# Nanobody mutations at a loop and its flanking strands on FeoA

A leucine flanked by two threonines, in a loop just past a strand phenylalanine, marks this site on a bacterial ferrous iron transporter FeoA domain-containing protein. The binder is a nanobody. All structures and binding effects here are computed, and none is measured.

Target sequence: MGKIEAAFHKRLKECPDQTVRLLVRVTGDISQATTRLTELGATVLRSFTLTDTVAVTCSGSTAAALLQEPWVQAIEEDRQVFTQSNGAENQGSSQGGKHDRNQDRVCTG

Starting nanobody: QVQLVESGGGSVQAGGSLRLSCAASGYTDSIFGVAWFRQAPGKGDERVAVIIIASGVTNYADSVKGRFTISQDNAKNTVYLQMNSLKPEDTALYYCASESVLPDGSVETNWGQGTQVTVSS

Modelled complex:
């Protein structure tokens, strides 16, 4: 079993500047993992101590680079949306925008 | 609030099988993940299996890998632990826990009371 599903890994490599939502499964101290994720350029959304998982956003290139970290056990795309009480999601909460399938030159969020 | 109730524990001979259930009620749509833990007499807690509800991704402790399978039935809001090839060292109180995302974005942990599994040699 690899750290990442193959199709997602391919998309990260093809779209290094695309912002992605990740679930990062970690080993060791989750507090240290969140600090390290921030240092690597990810934005930590929340930590799931019970499941050793950190929800983050980052660039596709940052996501791919996480695979080289020995404390990262797995990454997957975070497809589950939780409603936030702050206003940040109002600016991008809709699924609006283009649905481009399998275009190598176009990366869409 | 999420509430968890375990069932399916009992006594079984070594080599046997049991299936545990962790039934969730309340704000079950808020559940991010579920874990099974066990506590053997005189030992600390061990997390044996994890499932992320939305993706179905699972992880297992080395001590149970290949013998235990965690799964879910979302229509019943229930997570299962199928335990095969049971050994006397699997004897423990088994309990489930969930992590839920609250409206303010914080994470709430909910614990079940547990179900006893006893494996005789």
């Amino acid at each position: 079993m690899g750290k990442i599903e193959a199709a997602f890994h391919k998309r990260l490599k093809e779209c290094p500047d695309q912002t992605v939502r990740l679930l990062v499964r970690v080993t060791g101290d989750i507090s240290q993992a969140t600090t390290r994720l921030t240092e690597l350029g990810a934005t930590v959304l929340r930590s799931f101590t019970l499941t050793d998982t950190v929800a983050v956003t980052c660039s596709g290139s940052t996501a791919a680079a996480l695979l080289q970290e020995p404390w990262v056990q797995a990454i997957e795309e975070d497809r589950q949306v939780f409603t936030q009480s702050n206003g940040a999601e109002n600016q991008g909460s809709s699924q609006g925008g283009k649905h481009d399938r399998n275009q190598d030159r176009v990366c869409t969020g | 609030q999420v509430q968890l109730v375990e069932s399916g524990g009992g006594s079984v001979q070594a080599g046997g099988s049991l299936r545990l259930s962790c039934a969730a009620s309340g704000y079950t749509d808020s559940i991010f993940g579920v874990a099974w833990f066990r506590q053997a007499p005189g030992k600390g807690d061990e997390r044996v299996a994890v499932i992320i509800i939305a993706s179905g991704v699972t992880n297992y402790a080395d001590s149970v890998k290949g013998r235990f399978t965690i799964s879910q039935d979302n229509a019943k809001n229930t997570v299962y632990l199928q335990m095969n090839s049971l050994k006397p060292e699997d004897t423990a109180l088994y309990y489930c826990a969930s992590e839920s995302v609250l409206p303010d974005g914080s994470v709430e942990t909910n614990w079940g009371q547990g179900t006893q599994v006893t494996v005789s040699s």

Numbering runs sequentially along each chain, without an antibody scheme. The target's leucine, L50, meets binder A35, F37, A97 and E99, while the neighboring target F48 lies against binder F32, E99, V101 and V107. Binder R47 forms a salt bridge with target D52. Each step mutates the best design so far and is compared with it.

## Step 1: V57T and N59H

In CDR2, V57 grazes target R25 and E76, and N59 grazes R25 and Q73. Binding-wise, the variant is predicted to improve, and both mutations carry forward. T57 hydrogen-bonds to target E76 and H59 to R25, each also resting against its partner. Polar groups that reach these charged strand residues probably help, though the credit cannot be divided.

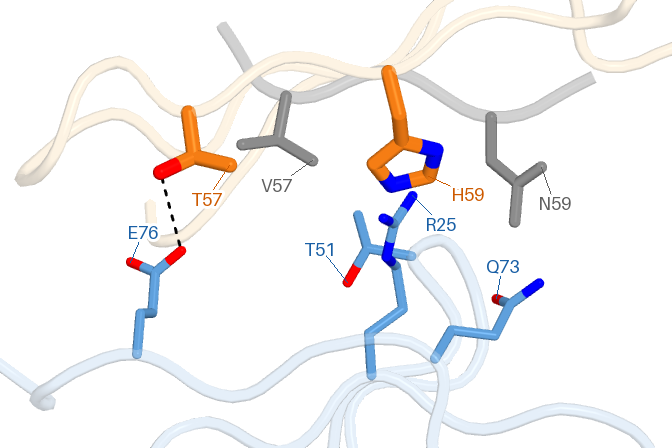
V57T and N59H near target R25 and E76, with old side chains gray, new ones orange and target residues blue. Here and below, any dashes link polar atoms that lie close in one sampled model; the description keeps to bonds found in a majority of the models.

## Step 2: F32Y and P103Y

F32 in CDR1 sits against target L23, F48, T53 and F82, while P103 in CDR3 skims T83 and Q84. The variant's predicted engagement with the target fades sharply, so it is dropped. Y32 loses target T53, reaches Q80 and hydrogen-bonds to D78, and Y103 finds no lasting partner. Either mutation could be responsible.

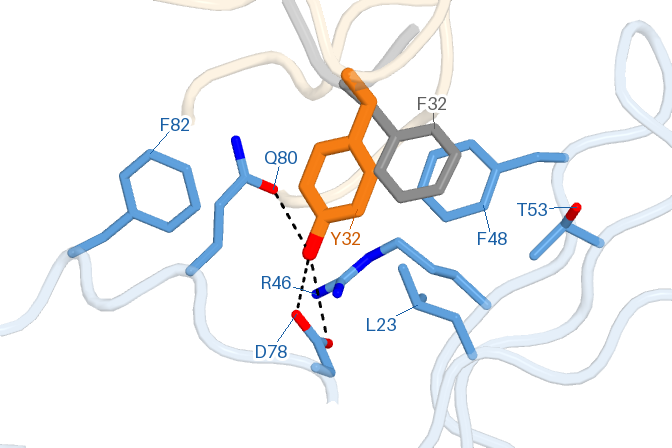
F32Y beside target L23, F48, T53 and D78.

## Step 3: F32Y

The same binder phenylalanine, with its largely hydrophobic contacts, now changes alone. The variant performs far worse in prediction than the best design so far. Y32 keeps target L23 and F48 and hydrogen-bonds to Q80, but loses T53 and F82. The hydroxyl alone is costly, perhaps because it shifts the ring from a close fit.

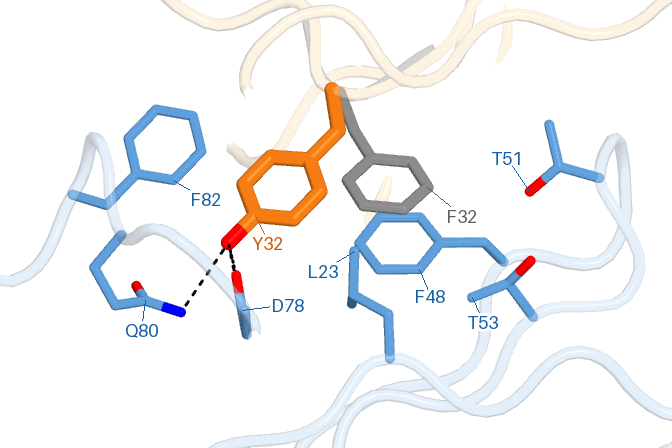
F32Y among target L23, F48, T53, Q80 and F82.

## Step 4: D29N and F32Y

D29 in CDR1 brushes target V81 and F82, and F32 again starts in its hydrophobic patch. This pair is flagged as probably far looser in the model. N29 only brushes target F82, and Y32 retains just F48. Removing the nearby charge evidently does not rescue the tyrosine.

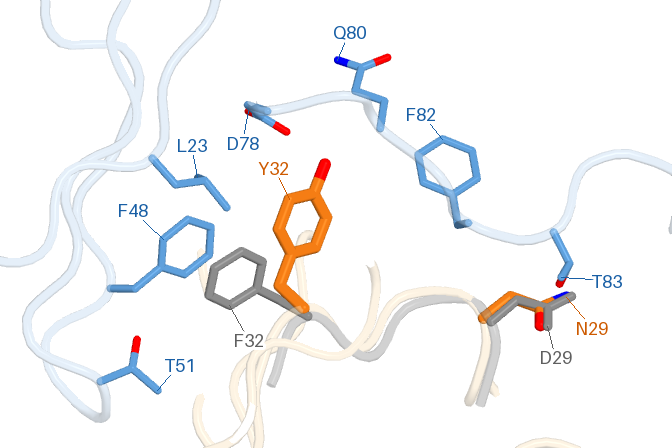
D29N and F32Y near target L23, F48 and F82.

## Step 5: F32I and I52V

Alongside the F32 change, CDR2 loses a little bulk at I52, which lightly touches target L23, T51 and E76. Predicted binding is heavily impaired. I32 reaches only target F48, and V52 remains marginal. Binder A54 also loses target Q80, and binder E99 its bond to the T51 backbone. Isoleucine probably cannot span the patch as the ring does, although I52V may contribute.

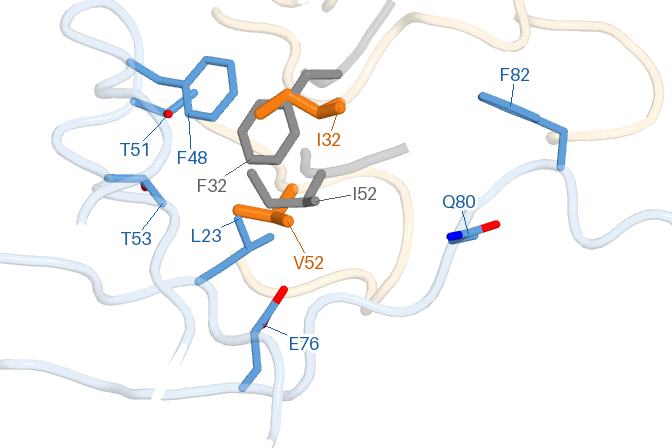
F32I and I52V near target L23, F48, T51 and E76.

## Step 6: I31V and S98N

I31 in CDR1 now only skims target Q80 and F82, and S98 in CDR3 skims L50. Modelled engagement remains about steady, and neither mutation is kept. Both new residues stay peripheral, which may explain the indifference. Binder E99 loses its bond to the target T51 backbone without evident cost.

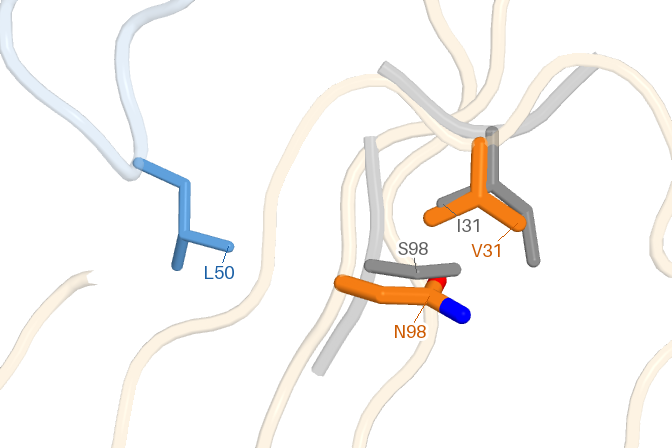
I31V and S98N, with target L50.

## Step 7: V101I

V101 in CDR3 lies against target R46, F48 and F82. The variant is predicted to perform on par with the best design so far, and valine stays. I101 keeps target R46 and F48, while both it and binder F32 lose F82. That contact appears dispensable.

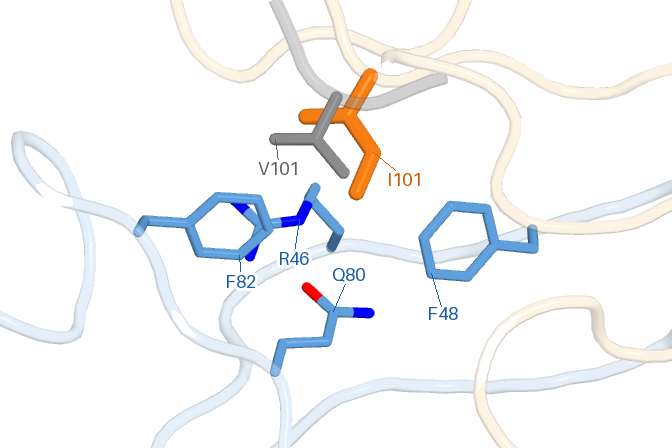
V101I beside target R46, F48 and F82.

## Step 8: S98M and V101F

Binder S98, at the edge of target L50, changes together with V101, which covers target R46, F48 and F82. The model marks the pair as probably much looser. M98 remains marginal, and F101 holds no stable contact. A ring may be too large where valine and isoleucine both fit, but the mutations are not separated.

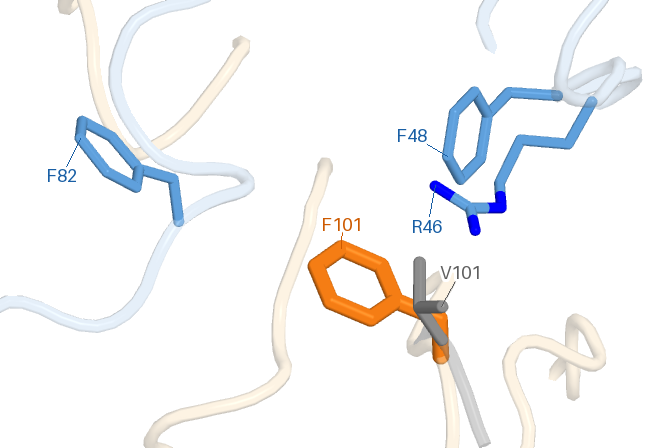
V101F with target R46, F48 and F82.

## Step 9: A97D and E99L

In CDR3, A97 touches target L50. E99 lies against target F48 and L50 and hydrogen-bonds to the backbone of T49, L50 and T51, as well as the T51 side chain. Computed binding is severely impaired, and no reliable pose emerges. Leucine cannot replace those side-chain bonds, and aspartate puts charge beside a hydrophobic residue. Either could explain the loss.

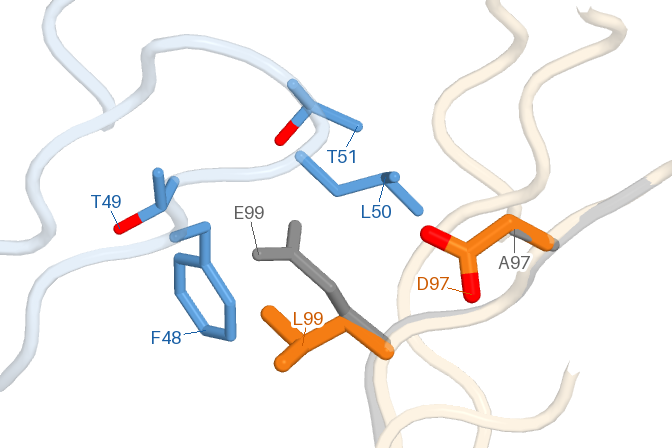
A97D and E99L, laid onto the earlier design's pose, beside target F48, T49, L50 and T51.

## Step 10: T109I

T109 in CDR3 has no persistent target contact. Engagement likely remains steady in the prediction, so threonine stays. I109 reaches target L50, but that leucine is already well surrounded and further cover may add little.

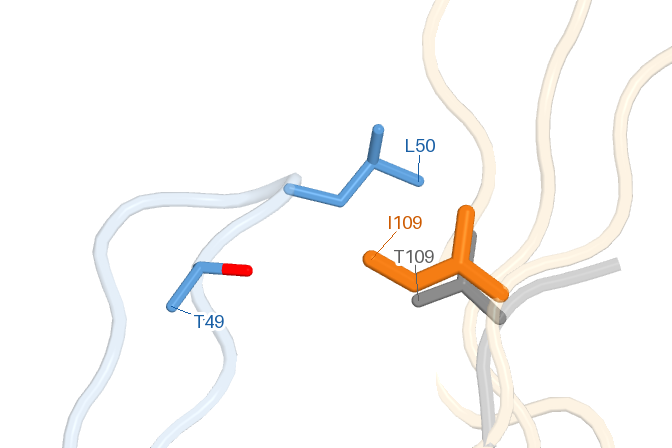
T109I near target T49 and L50.

## Step 11: S55E

S55 in CDR2 hydrogen-bonds to target E76. The variant is expected to perform worse than the best design so far and is set aside. E55 touches target L23 and E76 and bonds to the R79 backbone, while binder A54 loses Q80. The new carboxylate sits close to target E76 and D78, so repulsion probably replaces a favorable bond.

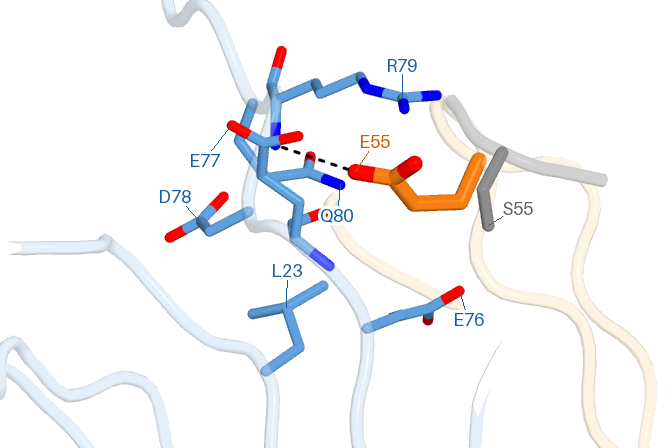
S55E near target L23, E76, D78 and R79.

## Step 12: V50Q and A54K

In CDR2, V50 rests against target T51 and A54 against Q80. The pair is flagged as probably tighter by computation, and both mutations carry forward. Q50 keeps the target T51 contact and adds a hydrogen bond to its backbone, while K54 bonds to the R79 backbone. These bonds, and perhaps a positive charge near the target's acidic residues, plausibly outweigh the loss of target F82 by binder F32 and V101. Neither mutation is tested alone.

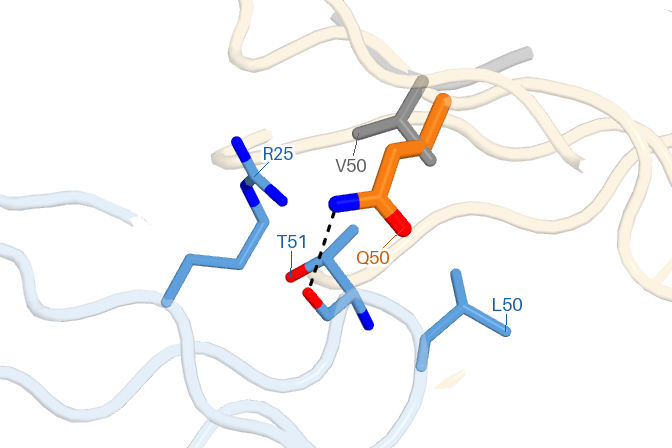
V50Q near target R25, L50 and T51.

## Step 13: Q50V and T57V

Binder Q50 bonds to the target T51 backbone and binder T57 to E76, and both revert to valine. Binding-wise, the variant is predicted to be greatly impaired. Both bonds disappear, although V50 still touches target T51 and binder V101 regains F82. Since binder K54 and H59 remain, at least one of the reverted polar residues appears important.

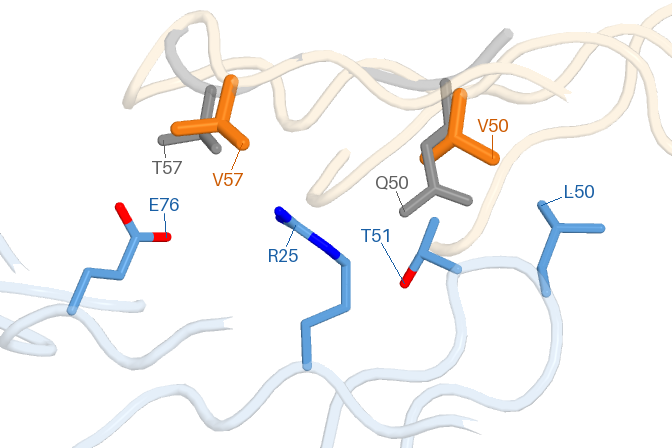
Q50V and T57V near target R25, T51 and E76.

## Step 14: F32L and Q50M

Binder F32 now covers target L23, F48 and T53, and binder Q50 holds the T51 backbone. Predicted engagement falls steeply. L32 keeps only target F48, while M50 lies against R25 and T51 without the hydrogen bond. Both losses echo earlier steps, and either may dominate.

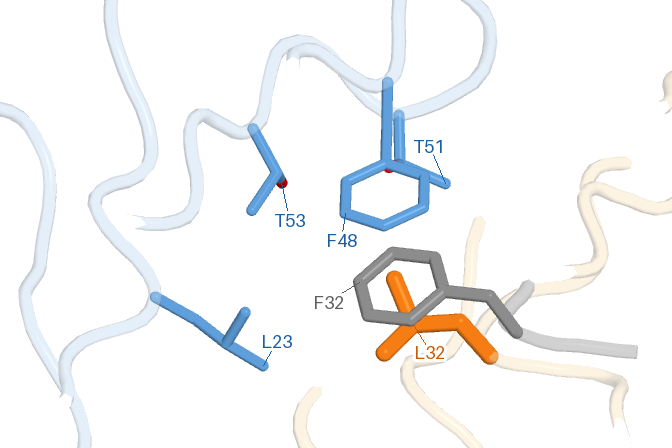
F32L among target L23, F48 and T53.

## Step 15: G33W and V107M

G33 in CDR1 just reaches target L50, and V107 in CDR3 lies against R46 and F48. The variant performs far worse in the model and has no dependable pose. With no contacts to read, crowding by tryptophan is only a guess, and methionine may share the blame.

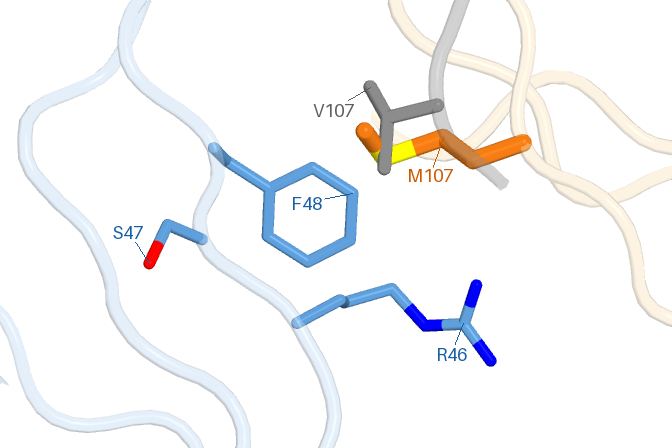
V107M beside target R46, S47 and F48.

## Step 16: G33T

The same binder glycine, at the fringe of target L50, changes alone. The variant is flagged as probably tighter in prediction and is kept. T33 settles against target T51. Binder R47 gains contact with target T51, I52 with L23 and T57 with E76, while binder F32 loses T53 and A35 and A97 lose L50. A small side chain seems to fill spare room and slightly reseat the interface.

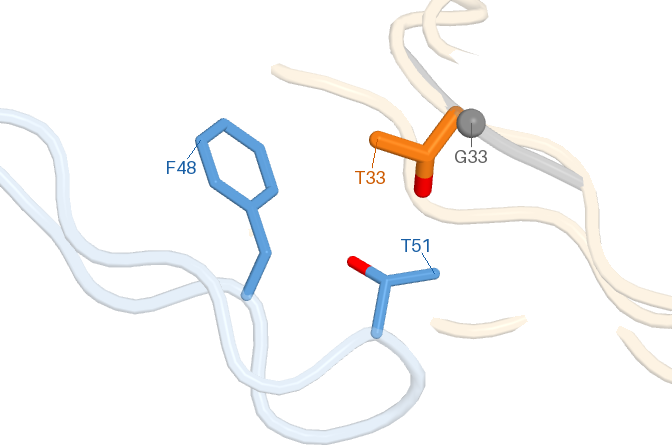
G33T beside target F48 and T51.

## The resulting design

The best design overall carries G33T, V50Q, A54K, V57T and N59H. It is predicted to bind far better than the start, with a confidently modelled interface in which binder K54 also forms a salt bridge with target D78.

Final nanobody: QVQLVESGGGSVQAGGSLRLSCAASGYTDSIFTVAWFRQAPGKGDERVAQIIIKSGTTHYADSVKGRFTISQDNAKNTVYLQMNSLKPEDTALYYCASESVLPDGSVETNWGQGTQVTVSS

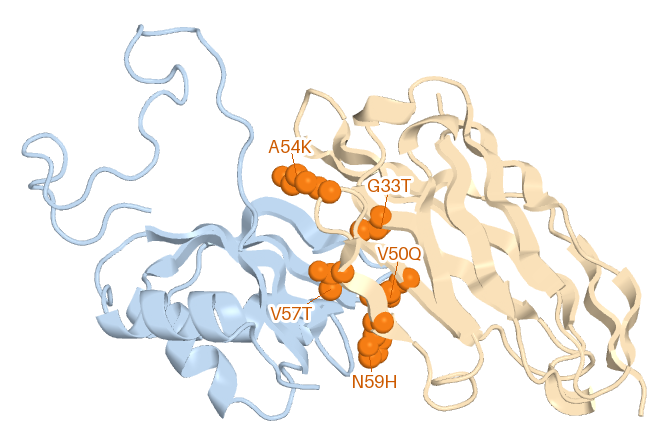
The whole final complex, with the target pale blue, the binder pale orange and side chains that differ from the start as orange spheres.

## What this target wants

The predictions favor phenylalanine at binder position 32, against target L23 and F48. Tyrosine is costly there, and the variants carrying isoleucine or leucine also fare badly. Compact aliphatic residues at binder 101 and 107 suit target R46 and F48.

At the target's T49 to D52 stretch, the favored designs retain binder F37 against L50 and R47 paired with D52. Binder E99 and Q50 hydrogen-bond to the backbone, with a small threonine at 33 against T51.

Toward target R25, E76, D78 and R79, the models prefer polar or basic CDR2 residues: K54, S55, T57 and H59. They argue against an acid at binder 55 and against trading hydrogen-bonding side chains for hydrophobic ones. Large rings at binder 33 and 101 are suspect, though tested only in pairs. Extra cover on target L50 or contact with F82 appears to offer little.